Mutations at the interface between a nanobody and a bacterial glutaredoxin

The surface covered by the binder combines helix, strand and loop. Its helical part mixes greasy side chains with an acidic and a basic one, and its strands offer exposed backbone beside further acidic residues. The target is a glutaredoxin from Sanguibacter gelidistatuariae, and the binder is a nanobody. Every structure and every binding outcome described here is computed from modeled complexes, not measured in a laboratory.

Target sequence: MVGTSAQTNRGDHVTTPTAPALTVTVVTANACHHCHDAIDVLMKNALSYQIDVREVPSSCAEGRELIATHRPPMSPLVLINGEYFSSGRLPRKKLRDYLNAHATPVVVDSDLTPQAARHHG
Starting nanobody sequence: QVKLQESGGGLVQPGESLTLSCAVSVRLDSILKVGWYRQAPGKQREMVASIIVGGSREYLDSVKGRFTVSRDNTKNTVKLQMNSLKPEDTAIYYCNAVQRRGGRLREYWGQGTQVTVSS

Computed backbone of the complex, before any changes:
Amino acid sequence: MVGTSAQTNRGDHVTTPTAPALTVTVVTANACHHCHDAIDVLMKNALSYQIDVREVPSSCAEGRELIATHRPPMSPLVLINGEYFSSGRLPRKKLRDYLNAHATPVVVDSDLTPQAARHHG
Amino acid sequence: QVKLQESGGGLVQPGESLTLSCAVSVRLDSILKVGWYRQAPGKQREMVASIIVGGSREYLDSVKGRFTVSRDNTKNTVKLQMNSLKPEDTAIYYCNAVQRRGGRLREYWGQGTQVTVSS
């Protein structure tokens, strides 16, 4: 019963749309030197921006299809929301500029500033 | 809620080694970053080492080459191997975890474990 009688939503409804995280797909290969680097960089940025990182092995059906579609000259292939972003070593500046322009920042509930980032301590 | 419990602290001589462990109450793959912080008396807490879910590690410059952070997914623990300990390393060491829940980052702290390196 409970929820059925609460159909009235007088100002206590959160109509704010959930800000979508960017989906970053990394199509990886075995023993891929640049693949570890790409995942690391993306996961560091997940501390600042709402991004969801998906690893897709090039050996699986989805990975093979993405490689066939985009024909990247090197691994990893990186897509953002399904669109080609880069291949090979993940370009840091291009990524930073893209995230600054298109990604929603995470909301920090407490001071999460790493101690190493504070003034000489 | 994520709970963190540190262990492995103690009193050692300069040049000796210790291994700190941080037991995490949830699967480590749900945690974006685990860090080790330390606070000596009268000083601000500082990051010593961290490891993110992707495997990348970061270290305070003064401990690079001496300290190694690692994770044990089987036991849901993160370890800090501390070699070549110096009196300057004397502090309370805290485990810290950062988890993303939707659009929010949530931070959790352990109670700390004392490391004392005699002079």
């Amino acid at each position: 019963m409970v929820g059925t009688s609460a159909q009235t939503n007088r100002g206590d409804h959160v109509t704010t749309p959930t800000a979508p995280a960017l989906t970053v797909t990394v199509v990886t290969a075995n023993a891929c030197h640049h693949c570890h680097d790409a995942i690391d960089v993306l996961m560091k940025n997940a501390l600042s921006y709402q991004i969801d990182v998906r690893e897709v092995p090039s050996s699986c059906a989805e990975g093979r299809e993405l490689i066939a579609t985009h024909r990247p000259p090197m691994s990893p292939l990186v897509l953002i929301n399904g669109e080609y972003f880069s291949s090979g070593r993940l370009p840091r500046k291009k990524l930073r500029d893209y995230l600054n322009a298109h990604a929603t920042p995470v909301v920090v509930d407490s001071d999460l500033t790493p101690q190493a980032a504070r003034h000489h301590g | 809620q994520v709970k963190l419990q540190e262990s492995g602290g103690g009193l050692v001589q300069p040049g000796e080694s210790l291994t700190l462990s941080c037991a995490v109450s949830v699967r480590l793959d749900s945690i974006l970053k685990v860090g080790w912080y330390r606070q000596a008396p009268g000083k601000q807490r500082e990051m010593v080492a961290s490891i993110i879910v992707g495997g990348s590690r970061e270290y305070l410059d003064s401990v690079k080459g001496r300290f190694t952070v690692s994770r044990d997914n089987t036991k849901n623990t993160v370890k800090l191997q501390m070699n070549s300990l110096k009196p300057e390393d004397t502090a309370i060491y805290y485990c810290n975890a950062v988890q993303r829940r939707g659009g929010r980052l949530r931070e959790y702290w352990g109670q700390g474990t004392q490391v004392t390196v005699s002079s």

Residues are numbered sequentially along each chain, not by an antibody scheme. In the starting model, the binder's CDR1 residues Leu32 and Lys33 rest on target Leu47, and CDR2 residues Ile52, Val53 and Ser56 meet target Met43 and Lys44. In CDR3, Arg100 pairs with target Asp52, Arg104 and Arg106 pair with target Asp109, and Gly103 and Leu105 share backbone hydrogen bonds with the target strand around Val107.

Judged against the starting design, the S56L + R106P variant's hold on the target is predicted to be much looser, so neither mutation is kept. Ser56 in CDR2 hydrogen-bonds to target Lys44, and Arg106 in CDR3 forms a salt bridge with target Asp109. The variant's model is too uncertain to show what replaces these contacts. Proline carries no charge to pair with Asp109, which may contribute to the loss.

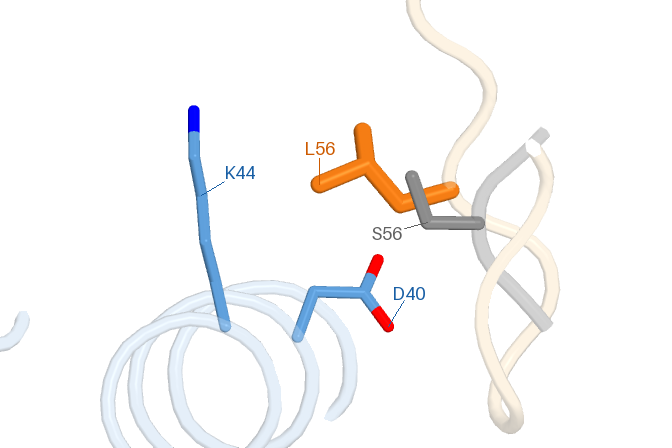
Close-up of S56L, with the old side chain in gray, the new one in orange and target residues Asp40 and Lys44 in blue. The close-ups each come from a single predicted structure, whose polar contacts are dashed; a bond that most other predictions lack is treated as absent in the text.

The model suggests that S56L + G103P leaves affinity for the target higher than before, and both mutations are carried forward. In CDR2, Leu56 gives up the hydrogen bond to target Lys44 and lies against target Asp40 instead. In CDR3, Pro103 keeps the backbone hydrogen bond that Gly103 makes with target Val107. The binder also shifts in its modeled position, so the gain cannot be assigned to either mutation.

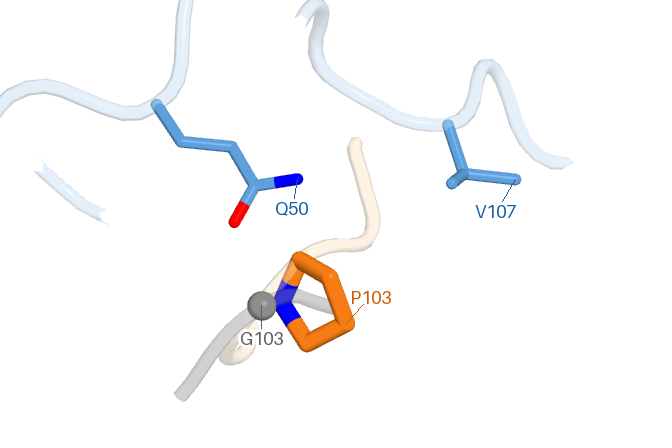
Close-up of G103P, with target residues Gln50 and Val107.

As for G54V + L56A, the binder ends up binding much worse, by prediction, and the best design so far stays as it is. Both positions are in CDR2. Gly54 only grazes the target helix, whereas Val54 rests on target Ile39. Leu56 covers target Asp40, but Ala56 hardly reaches it, plausibly because alanine is so much smaller. Binder Lys33 also loses its contact with target Leu47, while binder Arg45 gains a hydrogen bond to target His119.

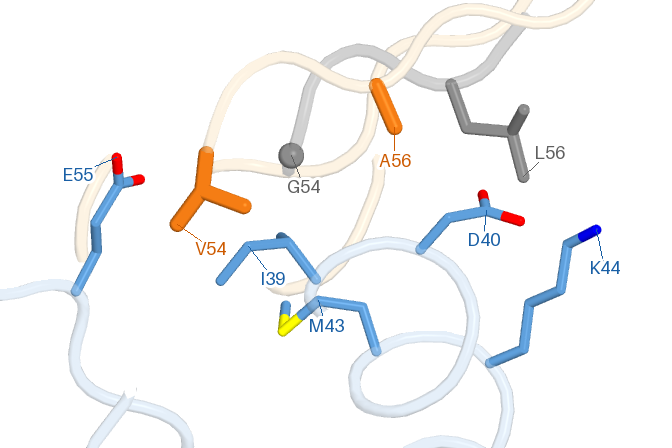
Close-up of G54V and L56A, with target residues Ile39, Asp40, Met43 and Lys44 among those drawn.

The G54S + Y108R variant binds the target better, probably, and it becomes the best design so far. Ser54 in CDR2 now sits against target Ile39, Asp40 and Met43 and hydrogen-bonds to Asp40, where Gly54 has only slight contact. Position 108 in CDR3 has no lasting target contact before or after. A small polar side chain beside an acidic residue is a plausible source of the gain, though the two mutations are not tested apart.

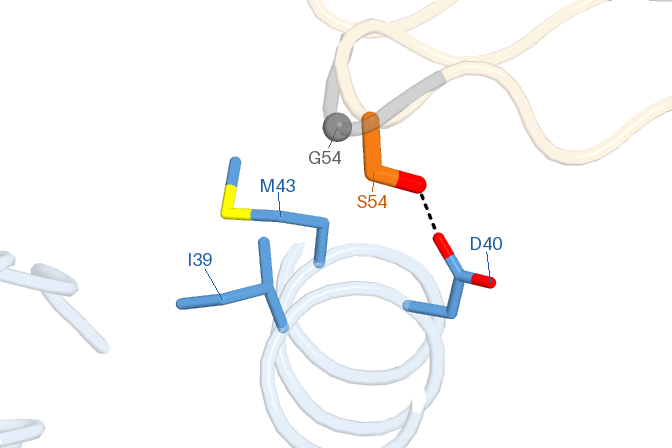
Close-up of G54S, with target residues Ile39, Asp40 and Met43.

Judged against the best design so far, the P103F + E107D variant's hold on the target is predicted to be much looser, and neither mutation is kept. Both lie in CDR3. Phe103 retains the backbone hydrogen bond to target Val107 and adds contact with Val107 and Gln50. Asp107 hydrogen-bonds to target Ser110, and binder Arg106 regains a salt bridge with target Asp109. Only the touch between binder Ser54 and target Ile39 disappears, so the contacts do not explain the drop.

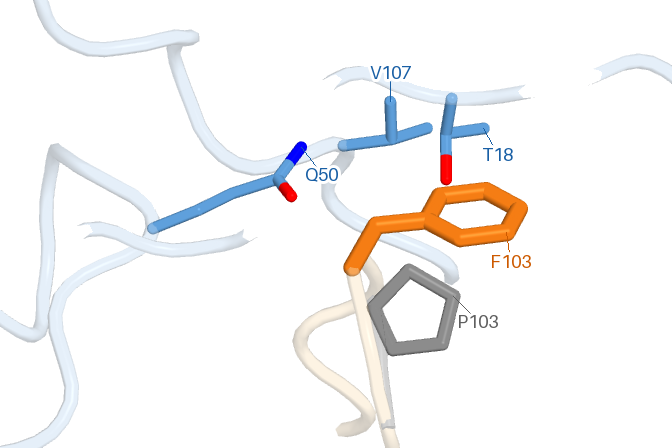
Close-up of P103F, with target residues Thr18, Gln50 and Val107.

The model suggests that S54D + L56Y leaves affinity for the target much lower than before, and the best design so far is unchanged. In CDR2, Asp54 loses the hydrogen bond and most of the contact that Ser54 has with the target helix. Tyr56 covers both target Asp40 and Lys44, more than Leu56 does, and the binder shifts position. An acidic side chain facing acidic Asp40 is a likely problem, but the new tyrosine could also contribute.

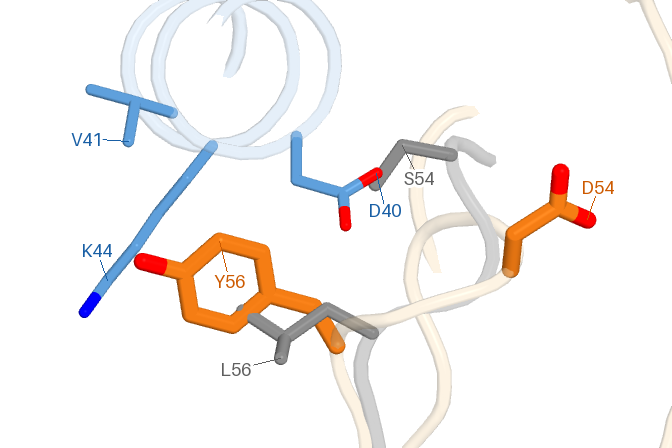
Close-up of S54D and L56Y, with the old binder laid onto the new pose and target residues Asp40, Val41 and Lys44 drawn.

As for P103V + L105N, the binder ends up binding much worse, by prediction, and both CDR3 mutations are dropped. Val103 touches target Gln50 but loses the backbone hydrogen bond to target Val107. Leu105 nestles among target Leu47, Val106 and Val108; Asn105 keeps only Val106 from that greasy group, while hydrogen-bonding to the backbone of Leu47. Binder Arg100 also gains hydrogen bonds to the backbone of target Ala46 and Tyr49. Polar asparagine probably suits this greasy site poorly.

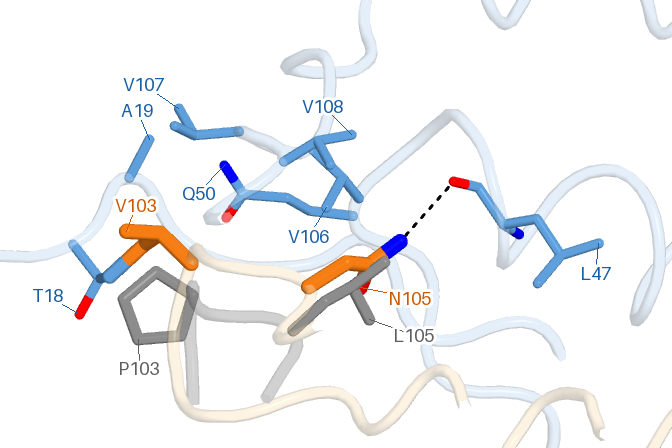
Close-up of P103V and L105N, with target residues Leu47, Gln50, Val106, Val107 and Val108 among those drawn.

The S54I + L105R variant binds the target much worse, probably, and is not carried forward. The mutations replace Ser54, which hydrogen-bonds to target Asp40, and Leu105, which sits on target Leu47, Val106 and Val108. No reliable placement emerges for the new side chains. Putting a charged arginine among greasy target residues is one plausible cause, although the isoleucine cannot be cleared.

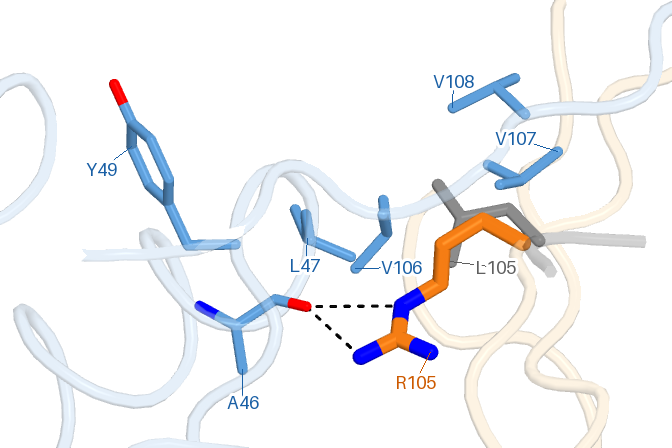
Close-up of L105R, with target residues Ala46, Leu47, Tyr49, Val106, Val107 and Val108.

Judged against the best design so far, the L32F + P103G variant's hold on the target is predicted to be neither firmer nor looser, and the best design so far is retained. Phe32 in CDR1 spreads over target Met43, Ala46 and Leu47, where Leu32 meets only Leu47. Gly103 keeps the backbone hydrogen bond to target Val107. Elsewhere, binder Arg100 and Arg108 gain hydrogen bonds to the target backbone, while Ser54 leaves target Ile39 and Arg100 leaves target Gln50. These gains and losses may simply offset one another.

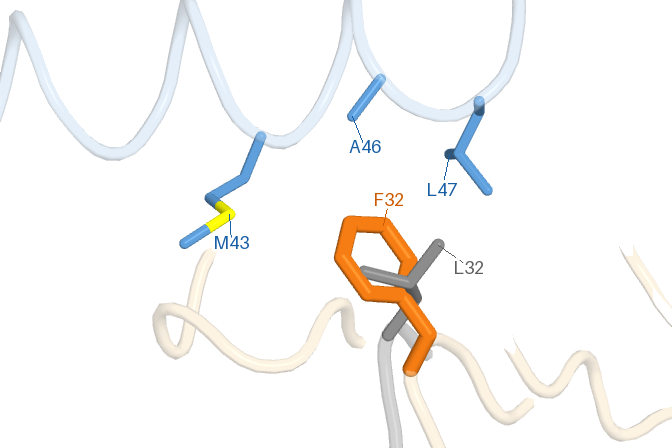
Close-up of L32F, with target residues Met43, Ala46 and Leu47.

The model suggests that L32F + L105P leaves affinity for the target much lower than before, and neither mutation is kept. Leu32 rests on target Leu47, while Leu105 fills the greasy site at target Leu47, Val106 and Val108 and bonds through its backbone to Val107. The variant's contacts cannot be read with confidence. Since L32F is tolerated in the previous step, suspicion falls on L105P, perhaps because proline is smaller than leucine.

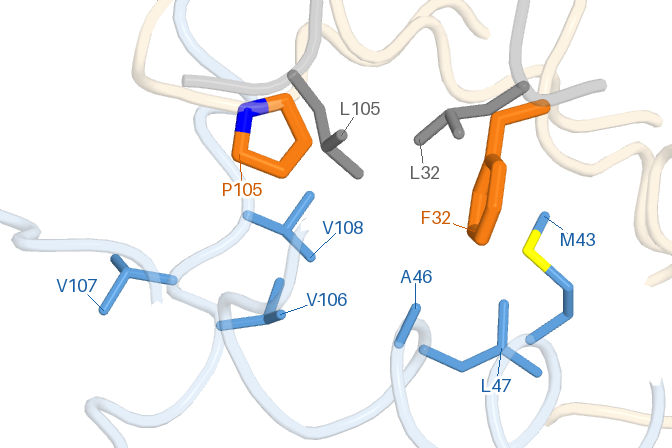
Close-up of L32F and L105P, with target residues Met43, Ala46, Leu47, Val106, Val107 and Val108.

As for S54D + P103G, the binder ends up binding much worse, by prediction, and the best design so far stands. Ser54 contributes its hydrogen bond to target Asp40, and Pro103 its backbone bond to target Val107; the model does not settle on what either replacement does. P103G is tolerated alongside L32F, so S54D is the likelier culprit, consistent with repulsion between two acidic side chains.

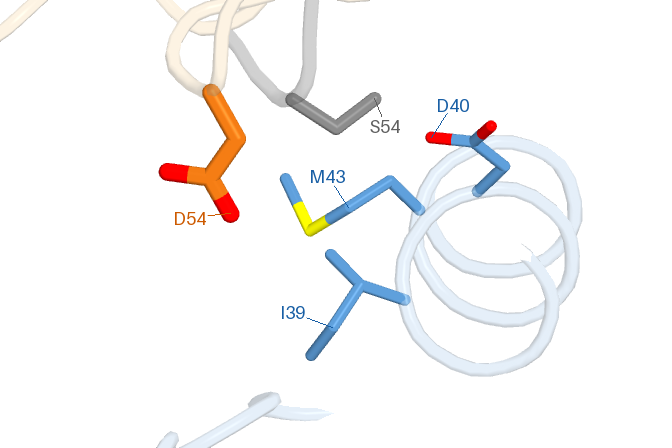
Close-up of S54D, with target residues Ile39, Asp40 and Met43.

The S54D + R108Y variant binds the target much worse, probably, and is set aside. Asp54 places its negative charge close to that of target Asp40, replacing the hydrogen bond made by Ser54. Position 108 has no steady contact with either side chain, and binder Ile52 loses its contact with target Met43. Charge repulsion at position 54 is again the plainest explanation.

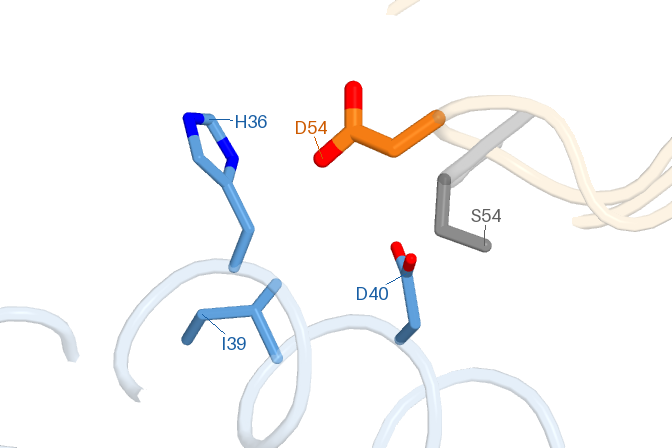
Close-up of S54D, with the old binder laid onto the new pose and target residues His36, Ile39 and Asp40 drawn.

Judged against the best design so far, the K33R + L105N variant's hold on the target is predicted to be much looser, and both mutations are rejected. Arg33 in CDR1 still rests on target Leu47, just as Lys33 does. Asn105 again exchanges greasy contact with target Leu47 and Val108 for a hydrogen bond to the backbone of Leu47. Binder Ser54 and Arg100 also lose contact with target Met43 and Gln50. The mismatch between polar asparagine and its greasy surroundings is the likelier reason.

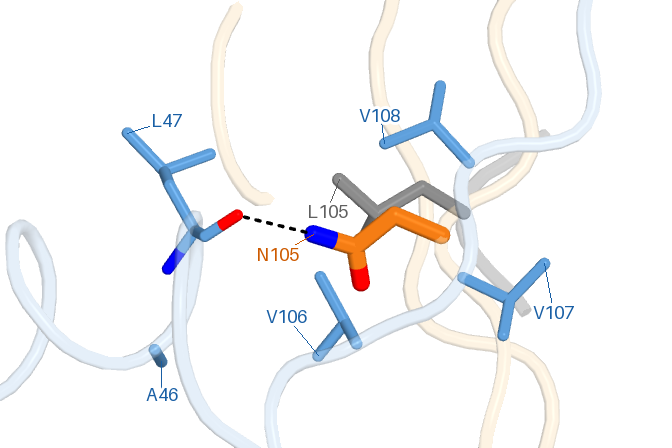
Close-up of L105N, with target residues Ala46, Leu47, Val106, Val107 and Val108.

The model suggests that K33L + L56I leaves affinity for the target much lower than before, so the best design so far does not change. Lys33 lies on target Leu47, and Leu56 on target Asp40. The new side chains have no dependable modeled position. Both replacements are greasy and of moderate size, and the available contacts do not explain so large a drop.

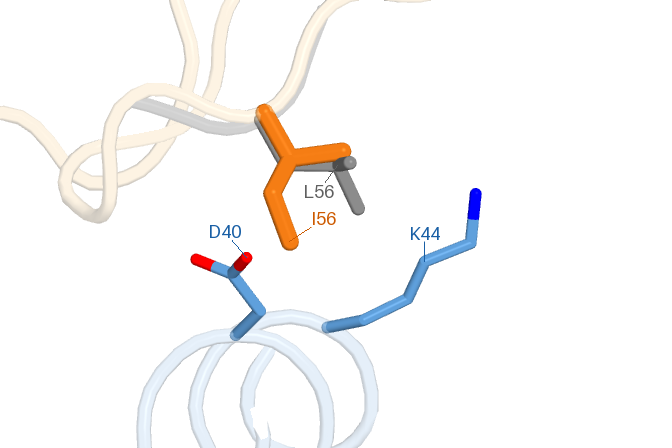
Close-up of L56I, with the variant laid onto the earlier design's pose and target residues Asp40 and Lys44 drawn.

As for L56Q + E58D, the binder ends up binding much worse, by prediction, and neither CDR2 mutation is kept. Gln56 still lies against target Asp40. Glu58 forms a salt bridge with target Lys44, but Asp58 makes no steady contact, probably because its side chain is shorter. Binder Arg106 gains a salt bridge with target Asp109, which evidently does not make up for the loss.

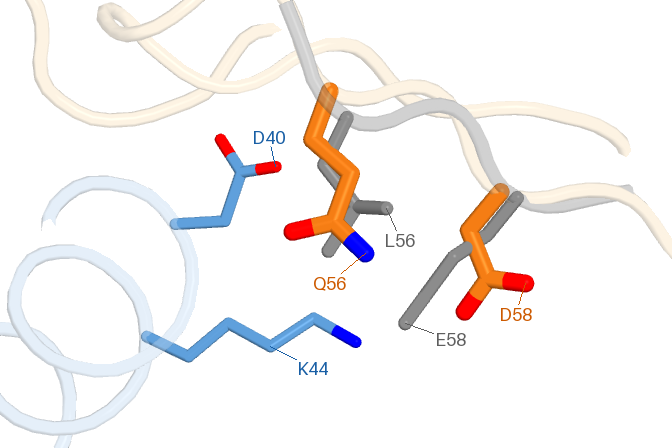
Close-up of L56Q and E58D, with target residues Asp40 and Lys44.

The I52L + V98M variant binds the target better, probably, and both mutations are carried forward. Leu52 in CDR2 covers the same target residues as Ile52, Met43 and Lys44. In CDR3, Met98 settles on target Leu47, which Val98 scarcely meets, and binder Arg108 gains a hydrogen bond to the backbone of target Asp109. Methionine's longer greasy side chain may help, but the pair is not separated.

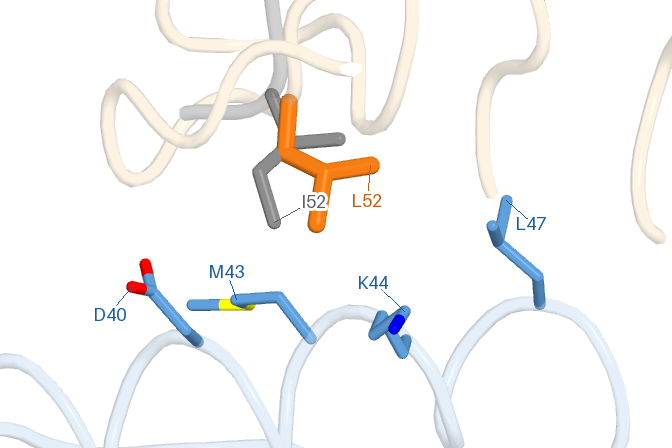
Close-up of I52L, with target residues Asp40, Met43, Lys44 and Leu47.

This last variant is the overall best. It combines S56L, G103P, G54S, Y108R, I52L and V98M, and its predicted binding is far better than that of the starting design.

Final nanobody sequence: QVKLQESGGGLVQPGESLTLSCAVSVRLDSILKVGWYRQAPGKQREMVASILVSGLREYLDSVKGRFTVSRDNTKNTVKLQMNSLKPEDTAIYYCNAMQRRGPRLRERWGQGTQVTVSS

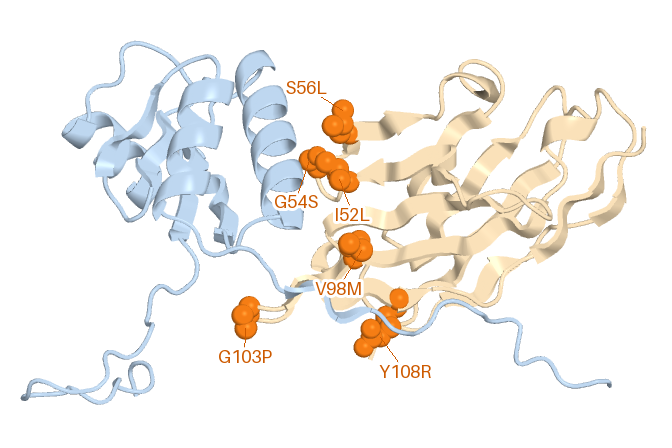
The whole final complex, with the target in pale blue, the binder in pale orange and the side chains that differ from the start as orange spheres.

Taken together, the predictions favor a binder that matches greasy side chains to the target's greasy patch. Position 105 is the clearest case: leucine sits among target Leu47, Val106 and Val108, and every variant with asparagine, arginine or proline there fares much worse, though always with a second mutation present. Leucine or phenylalanine serves at 32, and methionine at 98 adds contact with Leu47.

Along the helix, the predictions favor a small polar residue at 54, near target Asp40. Aspartate there fails with three different partners and is best avoided; valine and isoleucine also appear only in failed pairs. Leucine suits position 56, while alanine, tyrosine, isoleucine and glutamine all accompany losses that cannot be pinned on them alone. Glutamate at 58 is worth keeping for its salt bridge with target Lys44.

In CDR3, position 103 accepts glycine or proline, both of which keep the backbone bond to target Val107; phenylalanine and valine occur only in failed pairs. Arginine at 100 pairs with target Asp52, and arginine at 108 can reach the backbone of Asp109. The salt bridge from Arg106 to Asp109 appears in some much weaker variants and is absent from the final interface, so extra contacts alone are a poor guide.